# Nanobody mutations at the interface with a plasmid stabilization system protein

The target is a plasmid stabilization system protein.

Target sequence: MKLVYTDEAIEDLKRLREFIAAHNPSAAPRIAAELVSKIELLPDFPKMGAPVEMAPVPDSIRDMVFGKYVVRYSVHLSAIIILRVWHELEGER

Starting nanobody, numbered sequentially along its chain: QLQLVESGGGLVQAGGSMRLSCAASRNTSKMLMGWHRQAPGKQRELVAKIFAGVTDYADSVKGRFTISRDNTKNTVYLQMNSLKVEDTAVYYCAAYDHVLVRTYWGQGTQVTVSS

This is the structural model for those sequences.
């Protein structure tokens, strides 16, 4: 199962890297690496996130929570598509 | 706002083919698009979805149905081949905009497969 990032997800990750570095510069590389490591589990555990109620089908769009971070993704037979990533203090993106 | 309008439904004999269209009022190229259906007395179910060129299908239609999109016409298609009576349902087009966090539904089009 393939892992694919949208342009929006890539920009989200760049923004979050800066956010983490500004608030906890000494821990930022480790926190960023842990977040990416959790995202990389999704191809092996596609249903680990919770269904998103507002999606057309709850099983097709899911949210994985890692600490204060939320990863929204779409589940497909051959791919996991990372749609958005945000910190809970930013609100839903 | 986004409006979705389905067309192409109707009556068809088992074994036949039919093509559904979903015309969107604006560009949907960056959205998750899908076809869903609801048979009498059953819950609505996903039939097919497409996002960023990646397609996925319900097991019950795999190999018989094909989803595609034409971004120049803001239209998503569902080609339905080898139709079965069990495919009888109202077919809905749906869009999920992950940027605006909004879901849009069409009005539905009836597909009836006679034996």
């Amino acid at each position: 199962m393939k892992l694919v990032y949208t342009d929006e997800a890539i920009e989200d990750l760049k923004r979050l890297r800066e956010f983490i570095a500004a608030h906890n510069p000494s821990a930022a590389p480790r926190i960023a690496a842990e977040l990416v490591s959790k995202i990389e589990l999704l191809p092996d555990f596609p249903k680990m996130g919770a269904p998103v109620e507002m999606a057309p089908v709850p099983d097709s769009i899911r949210d994985m929570v890692f600490g204060k971070y939320v990863v929204r993704y779409s589940v497909h037979l051959s791919a996991i598509i990372i749609l958005r990533v945000w910190h809970e203090l930013e609100g839903e993106r | 706002q986004l409006q979705l309008v389905e067309s192409g439904g109707g009556l068809v004999q088992a074994g036949g083919s039919m093509r559904l269209s979903c015309a969107a009022s604006r560009n949907t190229s960056k959205m998750l698009m899908g076809w869903h259906r609801q048979a009498p007395g059953k819950q609505r179910e996903l039939v097919a979805k497409i996002f960023a060129g990646v397609t996925d299908y319900a097991d019950s239609v795999k190999g018989r149905f094909t989803i595609s999109r034409d971004n120049t016409k803001n239209t998503v298609y569902l080609q339905m081949n080898s139709l079965k009576v069990e495919d009888t349902a109202v077919y809905y087009c749906a869009a999920y905009d992950h940027v605006l966090v909004r879901t849009y539904w069409g009005q539905g089009t009836q597909v009836t497969v006679s034996s």

All structures and binding outcomes here are computed predictions, not laboratory measurements.

## CDR3 and CDR2 against the target's strands and helix

Is Y96F predicted to improve on the starting design, our first reference? No, it is a step backward. In the binder's CDR3, Y96 rests against target P56 and I61 and hydrogen-bonds to target R72. Phenylalanine keeps the ring but lacks the hydroxyl, and the mutant cannot be placed on the target with confidence, which suggests that the bond to R72 matters.

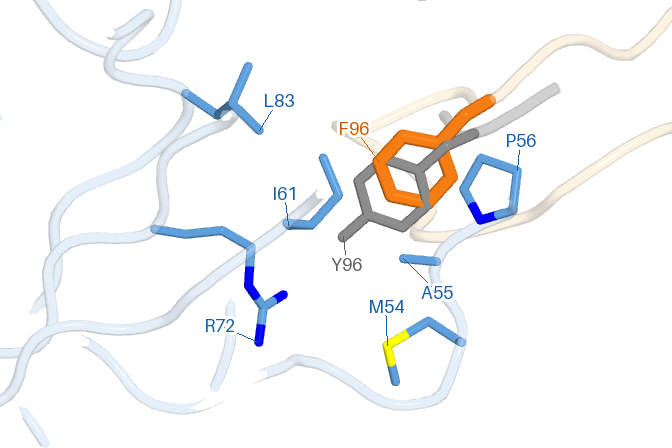
Y96F near target P56, I61 and R72, with the old side chain in gray, the new one in orange and target residues in blue. The close-ups each come from a single predicted structure, whose polar contacts are dashed; the description keeps to bonds found in a majority of the models.

Does K49S hurt or help predicted binding? It hurts. K49, in the binder's CDR2, donates a hydrogen bond to the backbone of target V75 and lies against H76. Serine is probably too short to reach that strand, and no reliable binding arrangement emerges.

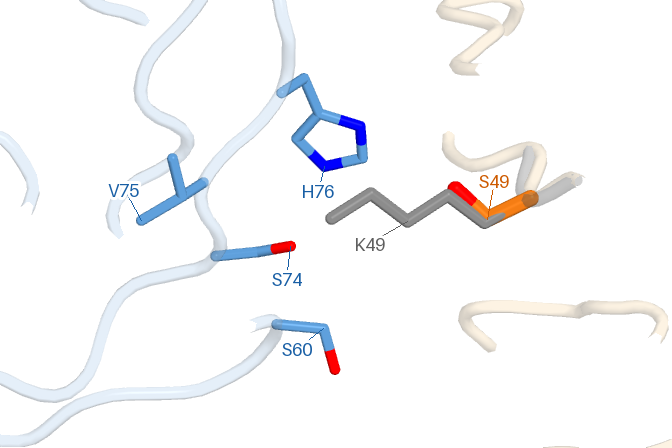
K49S, laid onto the reference pose, beside target S60, S74, V75 and H76.

Is V99I predicted to strengthen or weaken binding? It is predicted to strengthen it, and this mutant becomes the reference. Both side chains at this CDR3 position touch E8 on the target's helix, so the local contacts do not explain the gain. Elsewhere, binder K49 and V54 add hydrogen bonds to target S60 and H76 respectively, while binder D56 and T103 each lose one.

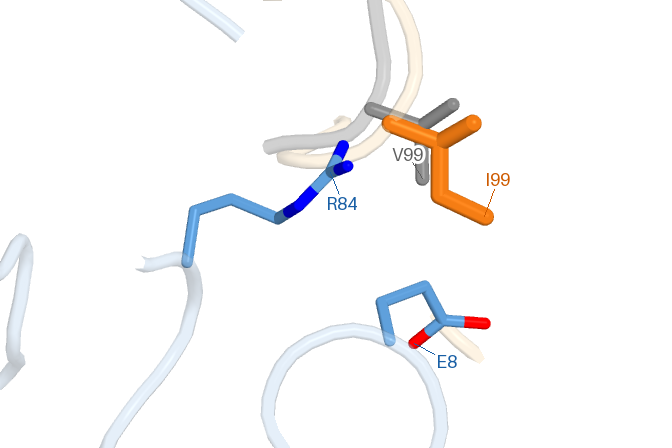
V99I next to target E8 and R84.

Would K49A be a step backward? Yes, predicted binding worsens greatly. In the reference, binder K49 hydrogen-bonds to target S74 and to the backbones of S60 and V75. Alanine's methyl group can make none of these bonds, a likely reason why the mutant finds no convincing position on the target.

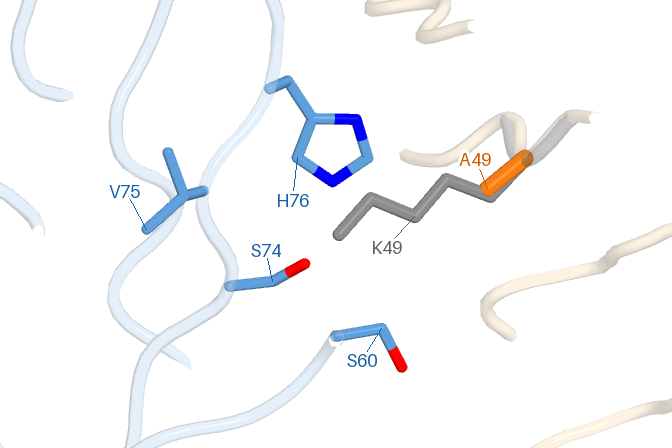
K49A, superimposed on the reference pose, with target S60, S74, V75 and H76.

Would I99Q hurt how the binder sticks to the target? Yes, it is predicted to hurt badly. Binder I99 leans on target E8, whereas the glutamine mutant gives no trustworthy complex. Although glutamate ends in a charge, its stem is hydrocarbon and may suit a branched nonpolar neighbor better than a flexible amide.

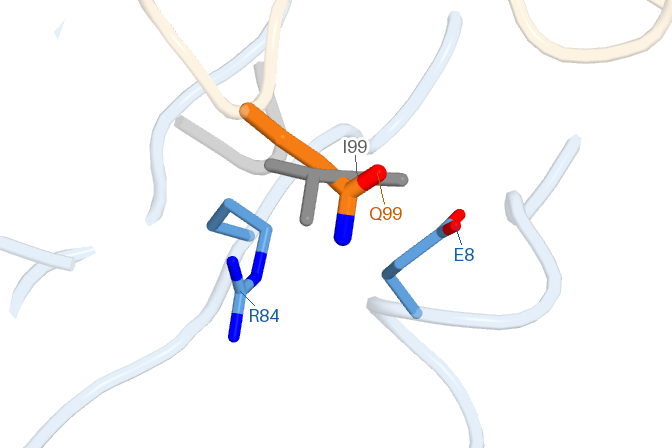
I99Q alongside target E8 and R84.

Does D56Y+H98N weaken predicted binding? Yes, severely. Binder D56 in CDR2 touches target H76, while binder H98 in CDR3 hydrogen-bonds to target E8 and sits against L83 and R84. The mutant's placement is too uncertain to show new contacts. Losing the histidine ring may be costly, but the bulky tyrosine could also be responsible.

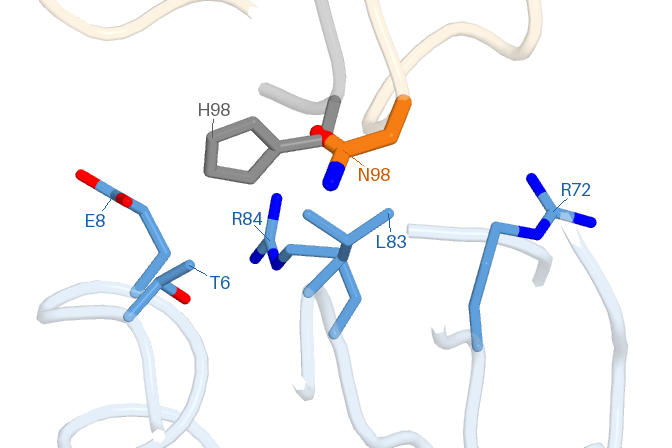
H98N from the double mutant, laid onto the reference pose, among target T6, E8, L83 and R84.

Is T55N+I99H predicted to be an improvement on the reference? No, it is a large step backward, with no dependable bound structure. Binder T55 in CDR2 pairs with target L77 through backbone atoms, a bond asparagine could in principle keep. Histidine, like glutamine, puts a polar group where binder I99 meets target E8. That makes it a plausible cause, though the two mutations are not tested separately.

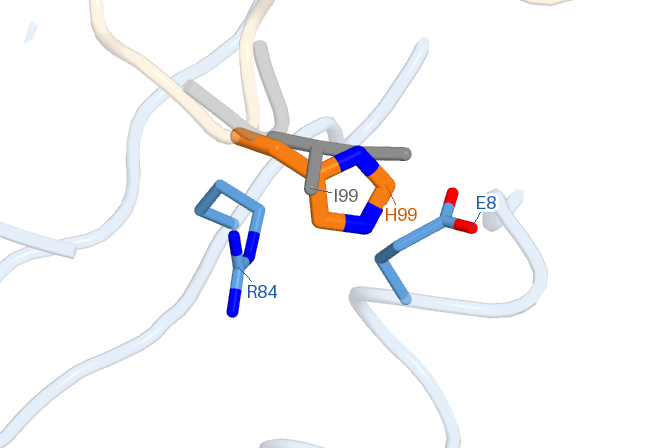
I99H from the double mutant, overlaid on the reference pose, near target E8 and R84.

## The target's C-terminal tail and the patch around I81

Does V101L help or hurt binding? It is predicted to hurt a great deal. V101 in the binder's CDR3 touches R93, the target's last residue, and with leucine the complex is no longer modelled confidently. That contact does not explain why so modest a change costs so much.

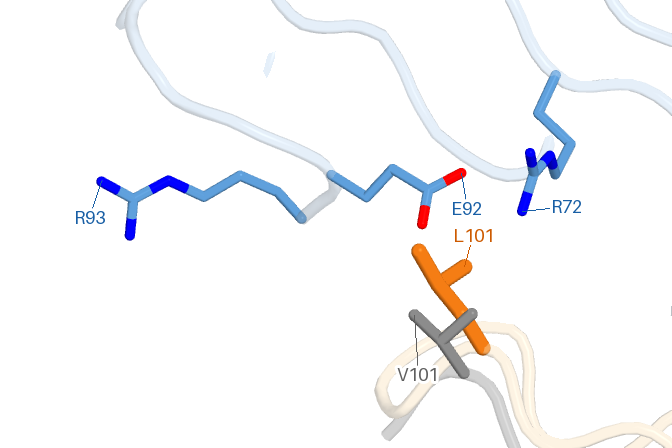
V101L beside target R72, E92 and R93.

Is V54I+V101K expected to strengthen or weaken binding? It is expected to strengthen it, and both mutations enter the reference. In CDR2, I54 keeps valine's contacts with target H76 and I81 and also reaches A79. Binder K101 still touches target R93, now hydrogen-bonds to its backbone, and extends along W86 and E92. The wider contact may outweigh having lysine near the like charge of target R84, but neither mutation can take the credit alone.

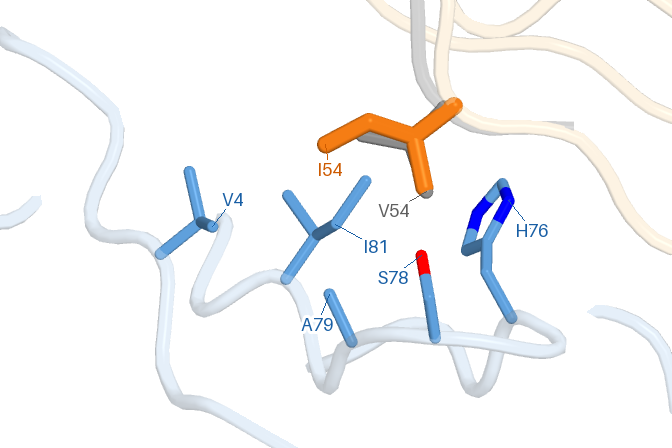
V54I from the double mutant, with target H76, A79 and I81.

Would F51L set the binder back? No, the prediction is more like standing still, and the reference keeps F51. This CDR2 ring covers target T6 and I81, while leucine reaches only I81. A smaller hydrophobic side chain appears to be enough here.

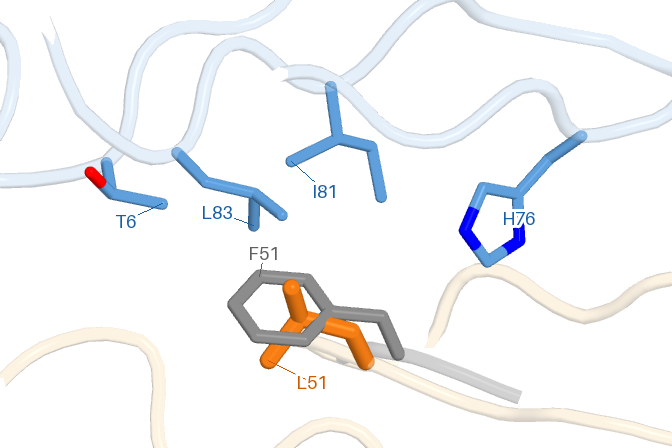
F51L facing target T6, H76, I81 and L83.

Would K101E loosen the binder's hold on the target? Yes, it is predicted to. Glutamate forms a salt bridge with target R72 and still touches R93, but gives up lysine's contacts with target W86 and E92 and its bond to the R93 backbone. Hydrogen bonds around binder K49 and I54 also shift or disappear. An attractive charge pair apparently does not repay these losses.

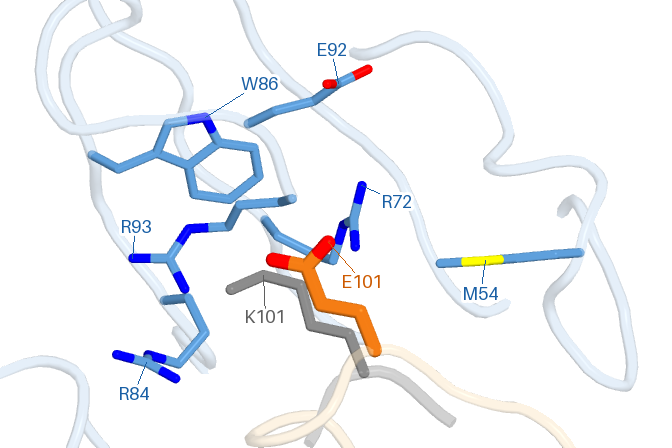
K101E among target R72, R84, W86, E92 and R93.

## The target's strands and neighboring loops

Does L32W+H98K weaken binding? Yes, the predicted loss is large. Binder L32 in CDR1 touches target I61, and binder H98 fits among target T6, E8, L83 and R84. Tryptophan may crowd the first site, and lysine may be repelled by R84 at the second. With both changed and no credible complex to inspect, the cause stays open.

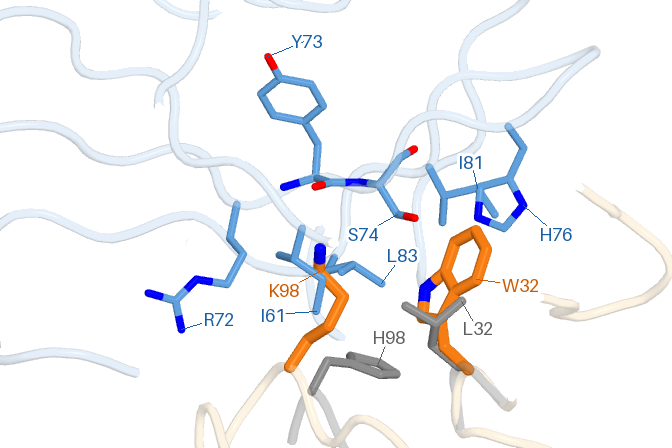
L32W+H98K, laid onto the reference pose, with target I61, R72, S74, I81 and L83.

Is I54N predicted to improve on the reference? Yes, it is an improvement and is carried forward. Like isoleucine, asparagine touches target H76, A79 and I81, and its backbone hydrogen-bonds to H76. Elsewhere, binder F51 regains target L83, while binder L32 loses target I61. These small shifts do not clearly explain the gain, but position 54 evidently need not be hydrophobic.

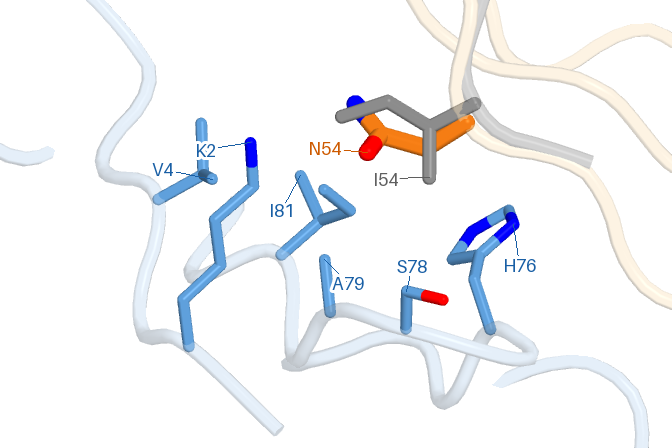
I54N near target V4, H76, A79 and I81.

Does D56G hurt or help predicted binding? Neither, so D56 stays. The binder's aspartate lies against target H76, whereas glycine only grazes H76 and L77. Binder Y96 gains some contact with target R72, and binder N54 and K101 each lose a little contact. The aspartate side chain seems to contribute little.

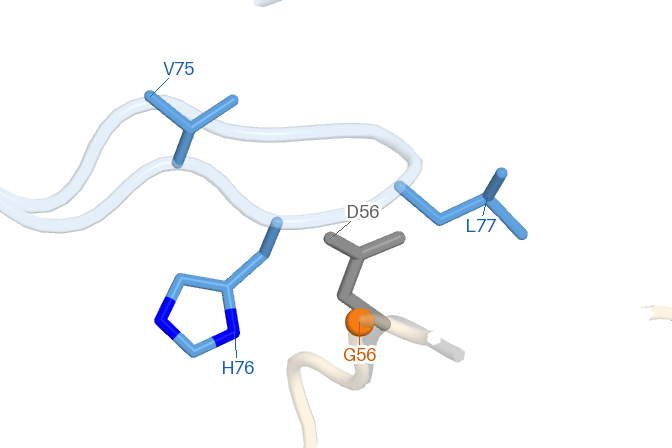
D56G beside target V75, H76 and L77.

Is K49V+K101Y predicted to strengthen or weaken binding? It is predicted to weaken it sharply, leaving the binder without a well-defined position. Valine cannot supply the hydrogen bonds from binder K49 to target S60, S74 and V75, and tyrosine replaces the flexible lysine along the target's tail. The loss agrees with K49S and K49A, so it says little about tyrosine itself.

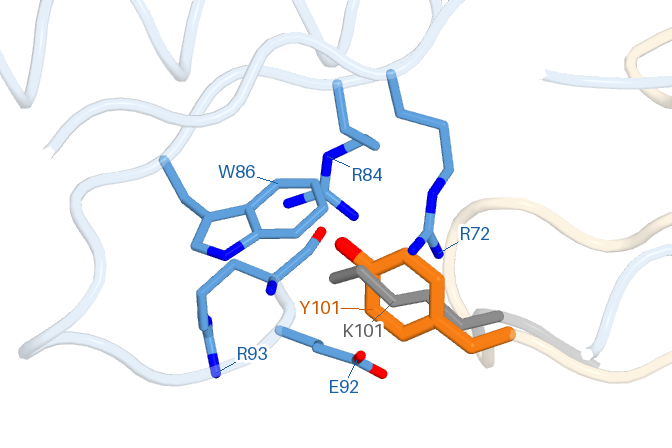
K101Y from the double mutant, overlaid on the reference pose, near target R84, W86, E92 and R93.

## The surface around target T6, E8 and I81

Would F51L+I99V be a step backward? No, predicted binding holds about level, and the reference is unchanged. Binder L51 keeps target I81 but loses T6 and L83. Binder V99, like isoleucine, touches target E8 and bonds through its backbone to R84. Isoleucine's earlier advantage is not apparent in this pairing, so it may depend on the surrounding residues.

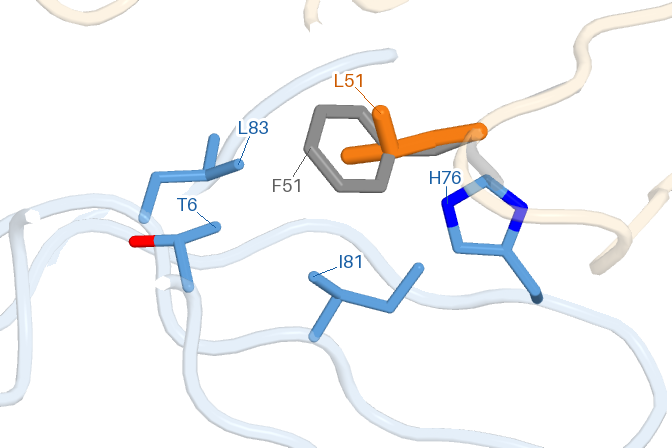
F51L from the double mutant, with target T6, I81 and L83.

Would N54F hurt how the binder sticks? No, the prediction shows no real effect, and N54 is retained. Phenylalanine keeps the contacts with target H76, A79 and I81 and adds V4, but the backbone hydrogen bond to H76 is lost. The added packing may simply offset that loss.

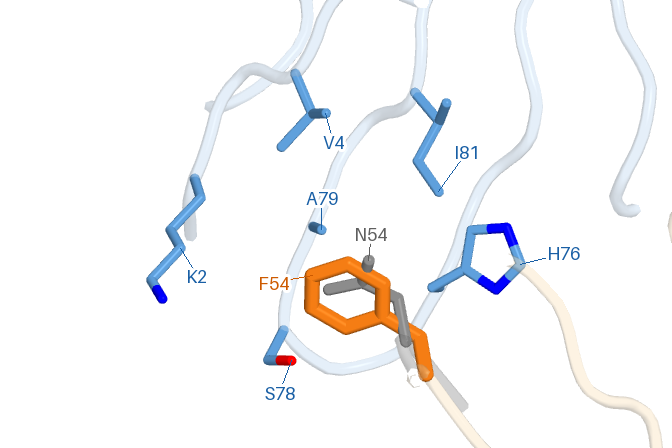
N54F among target V4, H76, A79 and I81.

Does F51L alone weaken binding now that the binder carries N54? No, predicted binding looks unaffected, and the mutation is not kept. Leucine again holds target I81 while releasing T6 and L83, and binder L32 regains target I61. The extra reach of the aromatic ring appears dispensable.

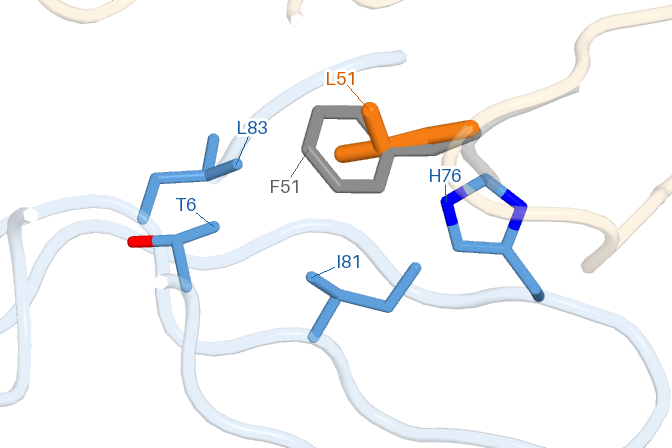
F51L next to target T6, H76, I81 and L83.

## The interface as a whole

The best design of the series is the reference reached with I54N, which differs from the start by V54N+V99I+V101K. It is predicted to bind far better than the start, and its modelled interface is moderately confident.

Its sequence: QLQLVESGGGLVQAGGSMRLSCAASRNTSKMLMGWHRQAPGKQRELVAKIFAGNTDYADSVKGRFTISRDNTKNTVYLQMNSLKVEDTAVYYCAAYDHILKRTYWGQGTQVTVSS

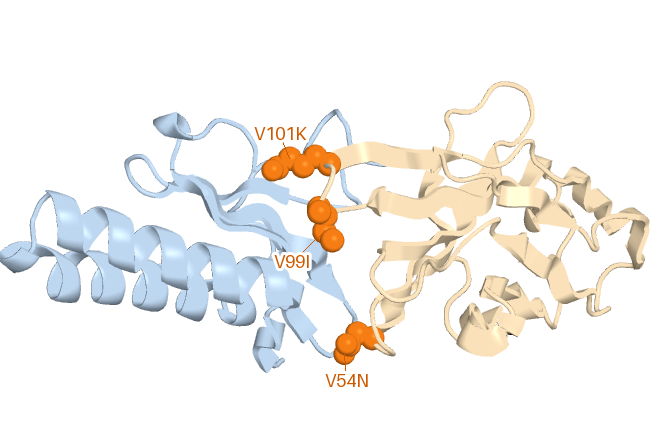
The whole final complex, with the target in pale blue, the binder in pale orange and the side chains that differ from the start as orange spheres.

The predictions favor two polar anchors on the binder. One is lysine at 49, long enough to hydrogen-bond to target S60, S74 and V75. The other is tyrosine at 96, with its ring on target P56 and I61 and its hydroxyl toward R72.

Near target E8, they favor a branched nonpolar residue at binder position 99, either isoleucine or valine. Binder H98 also looks worth keeping, though it is only ever replaced alongside another mutation. Along the target's tail, the best designs carry lysine at 101. Binder K30 forms a salt bridge with target E8, and framework H36 and W105 rest on target P56, but these positions are untested.

CDR2 offers more freedom away from K49. Position 51 accepts phenylalanine or leucine against target I81, position 54 does about equally well with asparagine or phenylalanine, and position 56 tolerates glycine.

The predictions argue against shortening binder K49, removing the hydroxyl of Y96, putting a polar side chain such as glutamine at 99, or placing leucine or glutamate at 101.